The target was a YbjN domain-containing protein from Canibacter zhoujuaniae, possibly a single domain of it.

Target sequence: MRESSPANPDAPEPLQQQVTVVTLGRLIKLFDSYEWHYELDEEGYIKGLWNNYLHYFHLDEGTSNILQITAFARESVDPARRDELEAFIDDWHRERHWPKLIYEDTEDGDLLLRALFAHDFHAGATDAQLDLLVNCALTTIAYALDAAAEQFSTPDTVLPERDY

Starting minibinder, 90 residues: GLEEVLEFVRSLSEEDKREFIRLLIRLFEAQIKGDEEALEEVEREIEDFLARNADDEELRERIVRIITEARLGRGDNSEFSAMLSALNRR

The two are predicted to dock like this:
């Protein structure tokens, strides 16, 4: 029988996980822990680029405590393909919970796809739950927008070959 | 190629990394809004940023191409993703 010391410095100790109110400060702390770069605007939106897409995070802090995450496709879709885009969105929603997809007509008449992910934090969250939810949102949004880009991007065109 | 871009980004100070990310955010915002004047202005600011921070013209041109391909949704964007990941690391 092997005797071991009273303390085992190699064994991880269980982390205490406390459910607390989700605040903008906790969200920022999470982002800072990943060393993500973002910009916080004066209206409380956190803006950044994840997985090559622009995301806005907004926490309705102190009221609904709903976290809303919106991301934008990089390229708009030709309005001639509206029926195809609507079918893509319908198929996505039929098979997936997240994210929600909508499109909006731009002033030029093009169709801009957006991904939406919302979660109600009225009951609070542990740090692990917040971390998991944010990463789930980023992952599922990336899958949806990547799938749309694959289907709707213009045929591969080489960028202008050089500056003249 | 790409490794030179990653080395450049990793060599930036924290202040310069924040500035570069801020410029990229503004670029994508301008594109989404369809604001062509803002797009041109931010593109000039990005070129100025790169000129201040990288002496190698080929490197600057590669970075601009990577950004442009990502903004226009062309190619697989793996280079932009790698560059952004390097910007997001300490």
């Amino acid at each position: 029988m092997r005797e071991s010391s009273p303390a085992n410095p190699d064994a991880p100790e269980p982390l205490q996980q406390q459910v607390t109110v989700v605040t903008l400060g906790r969200l920022i702390k999470l982002f800072d822990s990943y060393e993500w770069h973002y910009e916080l605007d004066e209206e409380g939106y956190i803006k950044g680029l994840w997985n090559n897409y622009l995301h806005y995070f907004h926490l309705d802090e102190g009221t609904s405590n709903i976290l809303q995450i919106t991301a934008f496709a990089r390229e708009s879709v030709d309005p001639a393909r509206r029926d195809e885009l609507e079918a893509f969105i319908d198929d996505w929603h039929r098979e997936r919970h997240w994210p929600k997809l909508i499109y909006e007509d731009t002033e030029d008449g093009d169709l801009l796809l957006r991904a939406l992910f919302a979660h109600d934090f009225h009951a609070g969250a542990t740090d692990a739950q917040l971390d998991l939810l944010v990463n789930c949102a980023l992952t599922t949004i990336a899958y949806a927008l990547d799938a749309a880009a694959e289907q709707f991007s213009t045929p591969d065109t080489v960028l202008p070959e050089r500056d003249y | 190629g790409l490794e030179e871009v990653l080395e450049f980004v990793r060599s930036l100070s924290e202040e310069d990394k924040r500035e570069f990310i801020r410029l990229l955010i503004r670029l994508f915002e301008a594109q989404i809004k369809g604001d062509e004047e803002a797009l041109e202005e931010v593109e000039r600011e990005i070129e100025d940023f790169l000129a201040r921070n990288a002496d190698d013209e080929e490197l600057r041109e590669r970075i601009v191409r990577i950004i442009t391909e990502a903004r226009l949704g062309r190619g697989d964007n793996s280079e932009f993703s790698a560059m952004l990941s390097a910007l997001n690391r300490r």

The starting design was largely helical and could not be placed on the target with confidence. All structures here, and all gains, losses and ties in binding, were computational estimates rather than measurements. Changes always refer to binder residues, and each design was compared with the baseline, the best design up to that point.

## Design 1

With I32E+N88L, the binder was predicted to bind worse. I32E put a charge in place of a hydrophobic side chain on helix 2, and N88L removed a polar amide from the C-terminal loop. Neither version had a reliable pose, so contacts could not explain the loss. The starting design remained the baseline.

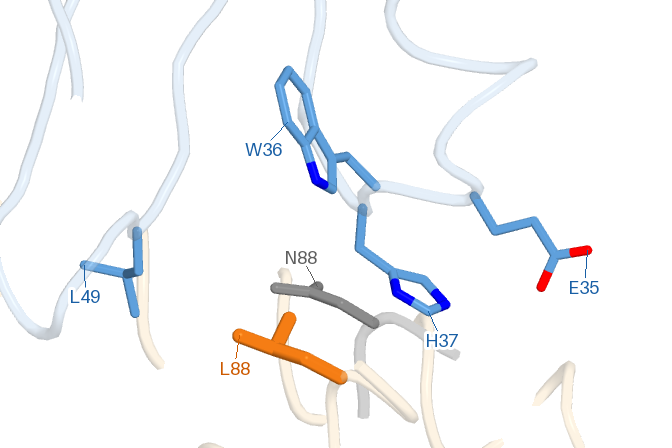
N88L near target E35, W36, H37 and L49, with the old side chain gray, the new one orange and target residues blue. The close-ups each come from a single predicted structure, whose polar contacts are dashed; the description keeps to bonds found in a majority of the models.

## Design 2

E29K+I32L was computed to be unfavorable for binding. Both changes lay on helix 2, one reversing a charge and the other moving a side-chain branch. The placement stayed uncertain, leaving no way to apportion blame, and the pair was dropped.

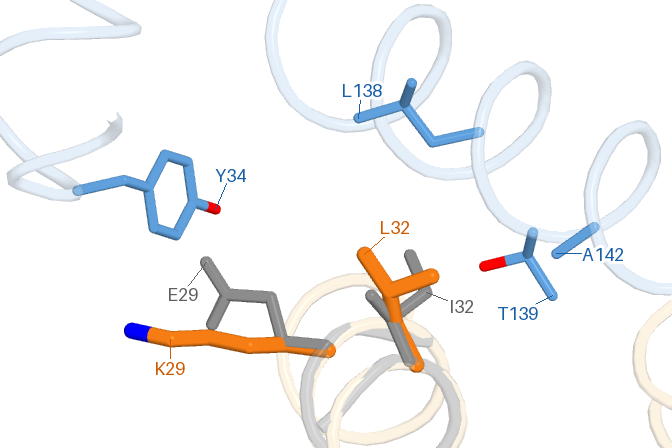
I32L and E29K with target Y34, L138, T139 and A142, the old binder laid onto the new pose.

## Design 3

The prediction classed L24I+R26K+E29P+R90L as affinity-reducing. The first two were conservative swaps on helix 2, and R90L removed the last residue's positive charge. Proline lacks the backbone NH that a helix needs, so E29P was a plausible culprit, though there was no dependable pose to check. None was kept.

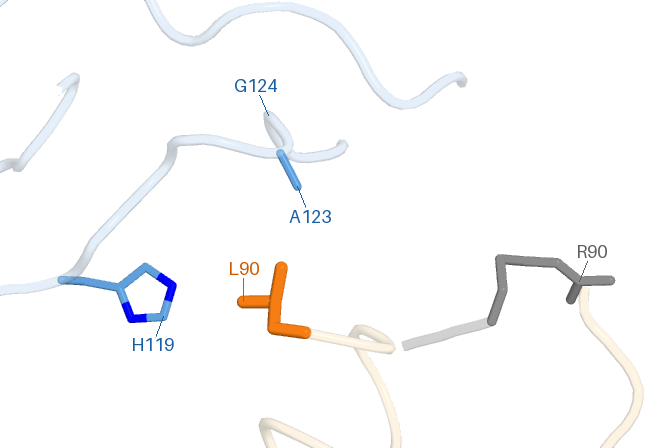
R90L with target H119, A123 and G124, the old binder laid onto the new pose.

## Design 4

Where E29P+R74G was made, modelled affinity slipped. Proline again interrupted helix 2, this time alongside the loss of a loop arginine. A second decline fitted the idea that proline harmed the helix, but it was never tested alone and the binder still had no settled position. The baseline stood.

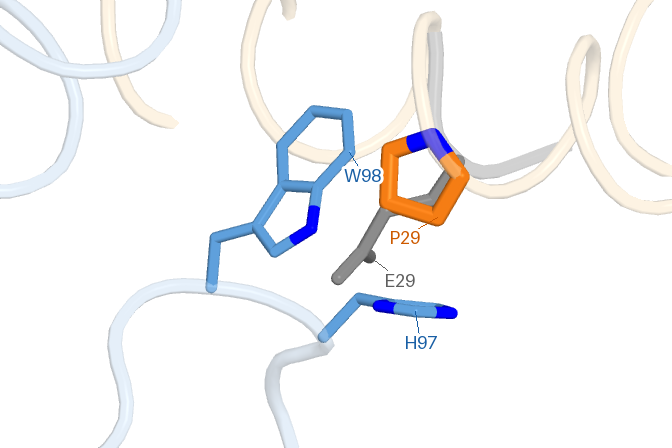
E29P with target H97 and W98, the old binder laid onto the new pose.

## Design 5

T68R+R74Y gave roughly equal predicted affinity. It added a positive charge to helix 4 and traded the loop arginine for an aromatic ring. With no trustworthy interface before or after, the tie said little about either position, and neither change was retained.

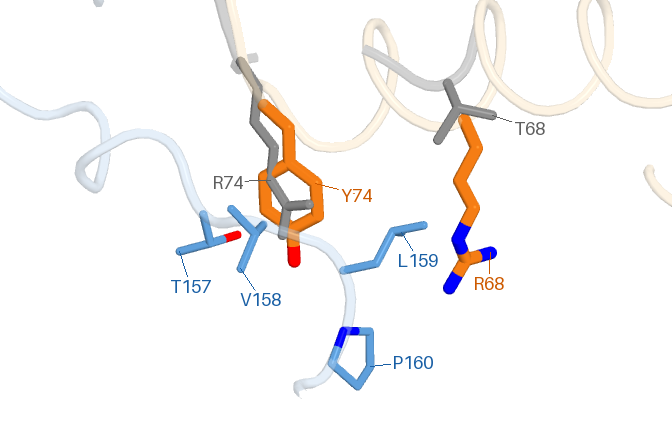
R74Y and T68R with target T157, V158, L159 and P160.

## Design 6

With I25Y+E69M, the binder was expected to bind less well. A bulky ring replaced isoleucine on helix 2, and helix 4 lost a negative charge. The pose remained unresolved and offered no explanation, and the starting design stayed as the baseline.

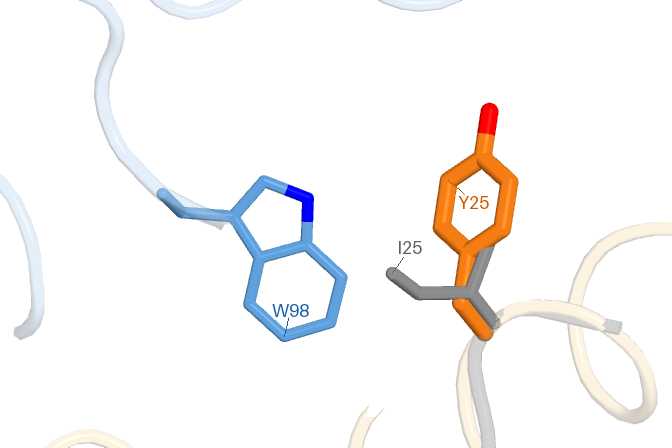
I25Y with target W98, the old binder laid onto the new pose.

## Design 7

L72K+N88H was predicted to be strongly favorable for binding. A credible pose emerged, with the new H88 in the binder's C-terminal loop lying against target E35 and H37. K72, on helix 4, only grazed target R74 and T157. Histidine offers a flat ring with polar edges, which may have suited this partly charged target loop. Its closer contact suggested the larger role, although the changes were not separated. This became the baseline.

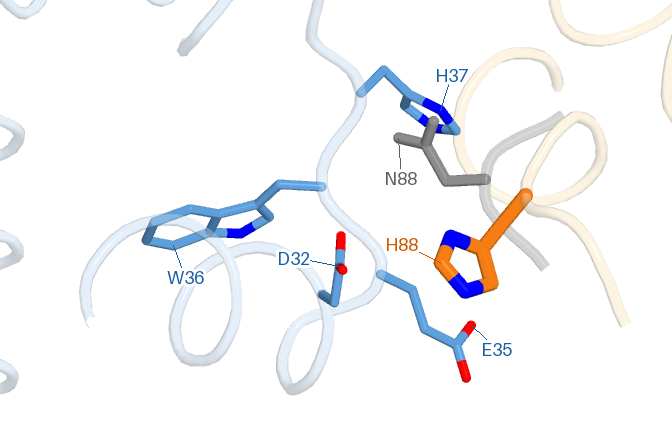
N88H with target D32, E35, W36 and H37, the old binder laid onto the new pose.

## Design 8

I21E+H88N was classed as sharply affinity-reducing in the prediction. In the baseline, binder I21 on helix 2 and H88 both rested on target H37, with H88 also meeting target E35. Charging the first and shortening the second left no reliable pose. Packing around H37 therefore seemed important, though either change could have done the damage. Both were discarded.

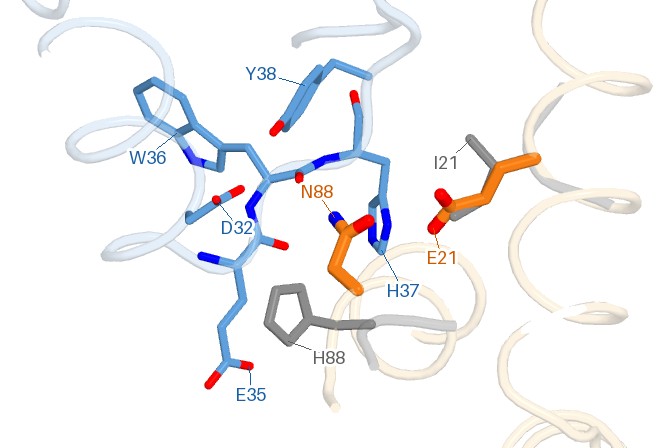
H88N and I21E with target D32, E35, W36, H37 and Y38, the variant laid onto the earlier design's pose.

## Design 9

Where R22Y+R74E was made, computed affinity fell steeply. Binder R22 on helix 2 had lain against target E39, and binder R74 had brushed target D156 and V158. Afterwards the binder could no longer be placed with confidence. Glutamate near D156 may have been repelled, or the rigid tyrosine may have fitted poorly beside E39. The baseline was unchanged.

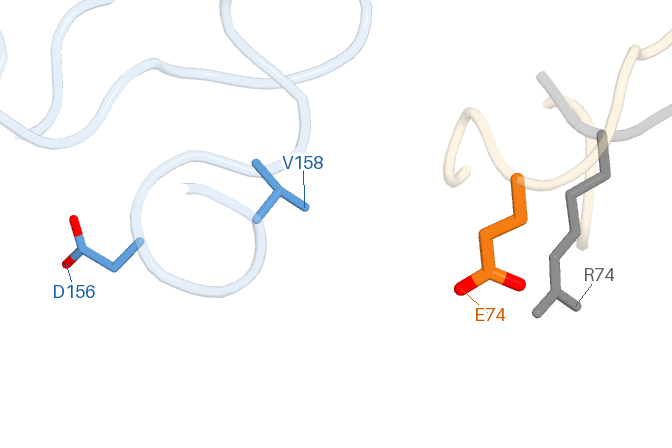
R74E with target D156 and V158.

## Design 10

L24K+S78A+L84E+L87N gave about the same predicted affinity, but in a different pose. On helix 5, binder L84 had packed against target H37 and hydrogen-bonded to it through the backbone, while L87 touched it lightly. Now E84 formed a salt bridge with target R96 and leaned on Y143. Binder N87 packed against target R96, W98 and T140 and hydrogen-bonded to the backbone of H97 and W98.

On helix 2, binder K24 sat more firmly on target L49 than the leucine had, and A78 on helix 5 gained a glancing contact with target N51. The polar replacements apparently exchanged one interface for another of similar worth. They were not carried forward.

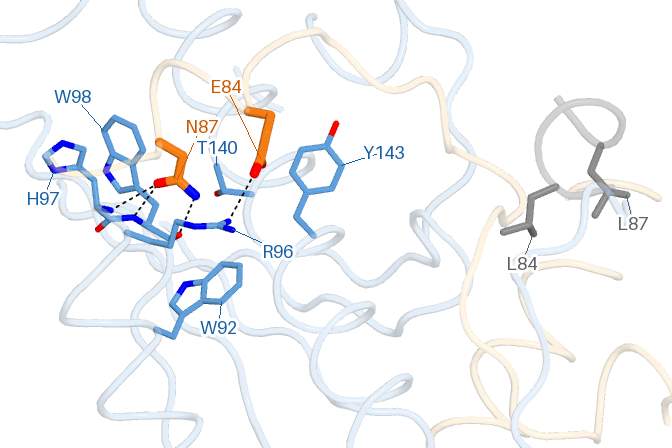
L87N and L84E with target W92, R96, H97, W98, T140 and Y143, the old binder laid onto the new pose.

## Design 11

With I25F+F80I, the binder was predicted to bind far worse. Binder I25 had nestled against target E39, K47 and G48, and F80 on helix 5 had covered target L49. The exchange preserved hydrophobicity but lost the well-defined pose, suggesting that shape mattered. A ring at 25 may have crowded the target's strands, or isoleucine at 80 may have fallen short of L49. The pair was dropped.

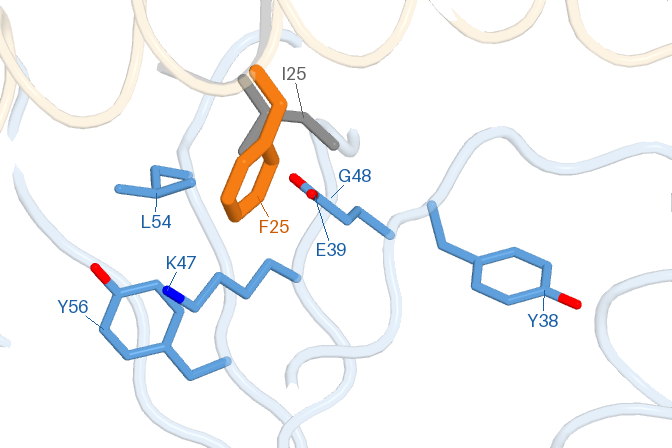
I25F with target Y38, E39, K47, G48, L54 and Y56, the variant laid onto the earlier design's pose.

## Design 12

G1M+R22I+G34R+E69R was computed to be favorable for binding. Binder G34, in the loop after helix 2, had made no lasting contact. Arginine there formed salt bridges with target D108 and D110, hydrogen-bonded to S76 and lay against T106. Binder I22 kept the packing on target E39, so that contact did not require a positive charge. Positions 1 and 69 stayed clear of the target.

Elsewhere, binder I25 gained target L49 and binder R89 packed and paired with target E35, while binder E29 lost target L54. Arginine reaching an acidic patch was the likeliest source of the gain, though it was not isolated. All four changes entered the baseline.

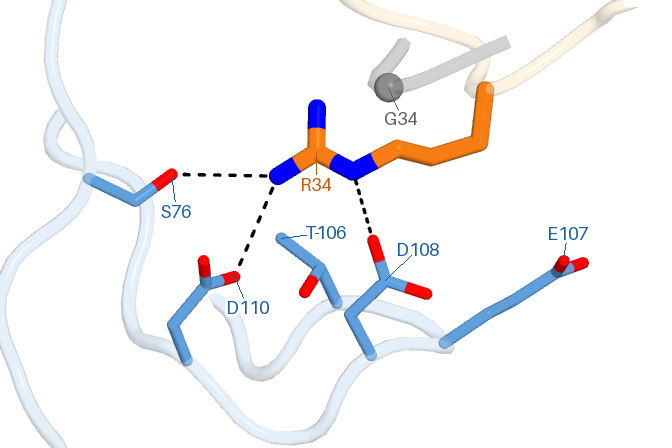
G34R with target S76, T106, E107, D108 and D110.

## Design 13

The prediction classed T68V+A70N as roughly affinity-neutral. On helix 4, position 68 made no stable contact with either side chain. Binder A70 had skimmed target R74, whereas N70 hydrogen-bonded to target N52, and binder H88 picked up target W36. The new bond may have been worth little more than the bonds to water it replaced. The baseline stood.

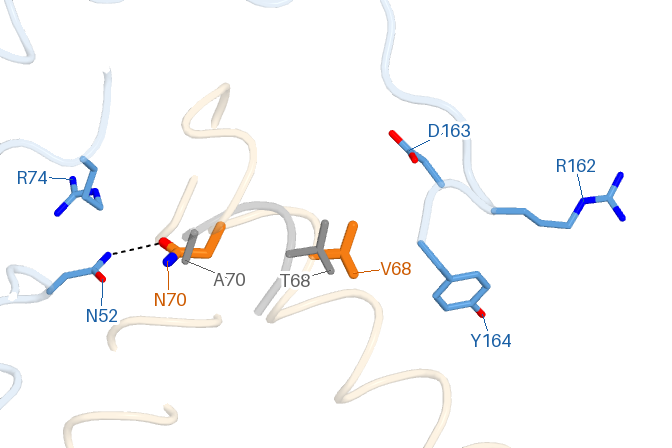
A70N and T68V with target N52, R74, R162, D163 and Y164.

## Design 14

Where E14N+R89G was made, predicted affinity climbed. Binder E14 on helix 2 had hydrogen-bonded to target H37, which N14 only brushed. In the C-terminal loop, G89 gave up the arginine's salt bridge and packing with target E35, keeping a faint contact. Meanwhile, binder A70 gained a backbone hydrogen bond to target R74, and binder H88 packed on target W36.

The contacts lost at the changed positions did not explain an improvement. Glycine's flexibility may have let the tail settle better against the target loop. Both changes were carried forward.

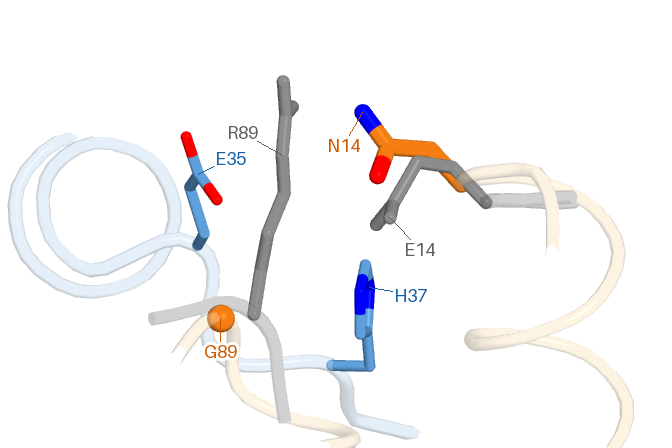
R89G and E14N with target E35 and H37.

## Design 15

I21V+H88Q gave a predicted affinity gain. The smaller V21 still packed on target H37. Binder H88 had rested on target W36, and Q88 kept that contact while also packing on H37 and hydrogen-bonding to its backbone. Glutamine is longer than asparagine and more flexible than histidine, which may have helped it reach that backbone, although valine's share was unknown. Binder E29 regained target L54, and binder A70 lost its bond to target R74. This became the baseline.

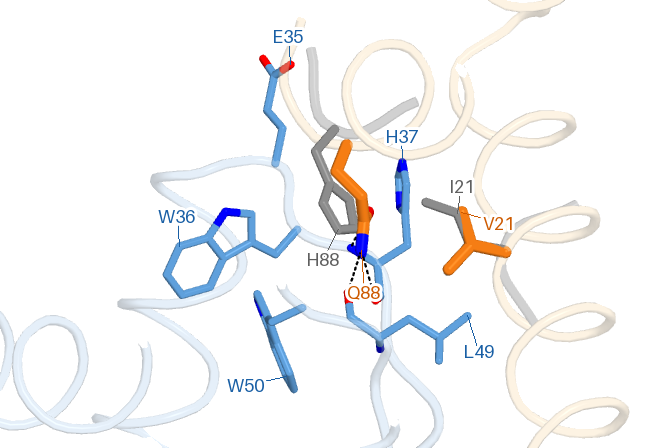
H88Q and I21V with target E35, W36, H37, L49 and W50.

## Design 16

With E40R+E79K, the binder was expected to bind about equally well. Neither glutamate had engaged the target consistently. R40 on helix 3 remained out of contact, and K79 on helix 5 only just reached target E161. The charge reversals probably lay too far out to matter, and they were not kept.

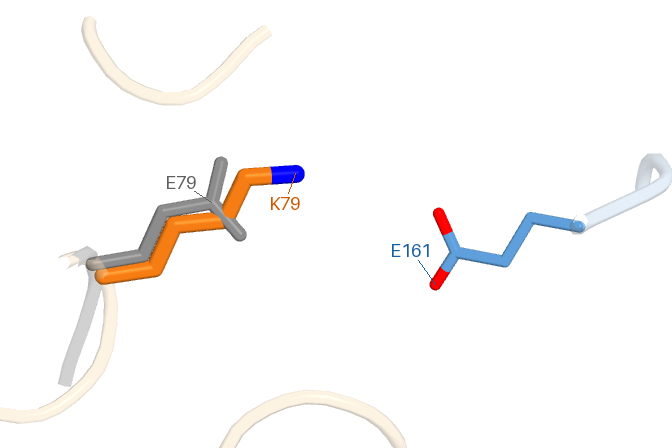
E79K with target E161.

## The final design

Design 15 was the best overall, with a confidently modelled interface and far better predicted binding than the start. It carried G1M+E14N+I21V+R22I+G34R+E69R+L72K+N88Q+R89G.

Final sequence: MLEEVLEFVRSLSNEDKREFVILLIRLFEAQIKRDEEALEEVEREIEDFLARNADDEELRERIVRIITRARKGRGDNSEFSAMLSALQGR

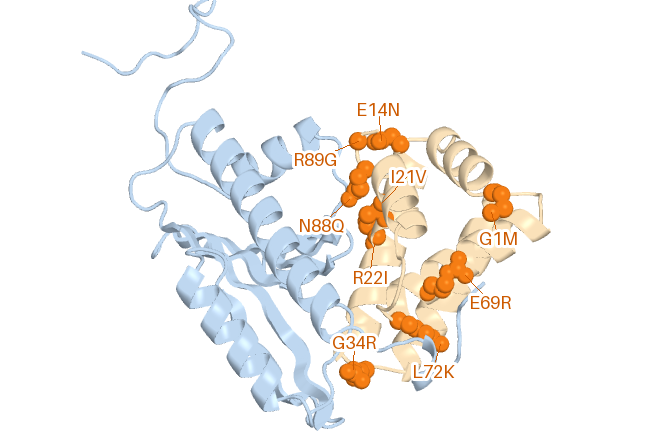
The whole final complex, with the target pale blue, the binder pale orange and side chains that differ from the start as orange spheres.

## What the predictions favored

Helix 2 carried much of the interface, where the predictions favored compact aliphatic side chains at binder positions 21, 22 and 25. V21, alongside R18, met target H37, I22 met target E39, and I25 covered target Y38, K47, G48 and L49. Binder F28 and L84 also packed on target L49, binder I32 on target L54 and F72, and binder F80 on target N52.

Complementary charges surrounded this packing. Binder R26 paired with target E39, and binder E29 paired with target K47 while hydrogen-bonding to Y56. Binder R34 bridged target D108 and D110, and binder R74 paired with target D156 and hydrogen-bonded to T154. In the tail, the favored combination was glutamine at 88 against target W36 and H37, followed by glycine, whose backbone bonded to that of target E35.

The predictions disfavored designs with proline or lysine at binder position 29, aromatic rings at 22 or 25, glutamate at 21, 32 or 74, or a return to asparagine at 88. Each came with other changes, and several were tried only without a reliable pose, so these are cautions rather than rules. Reversing charges away from the interface brought no clear predicted benefit.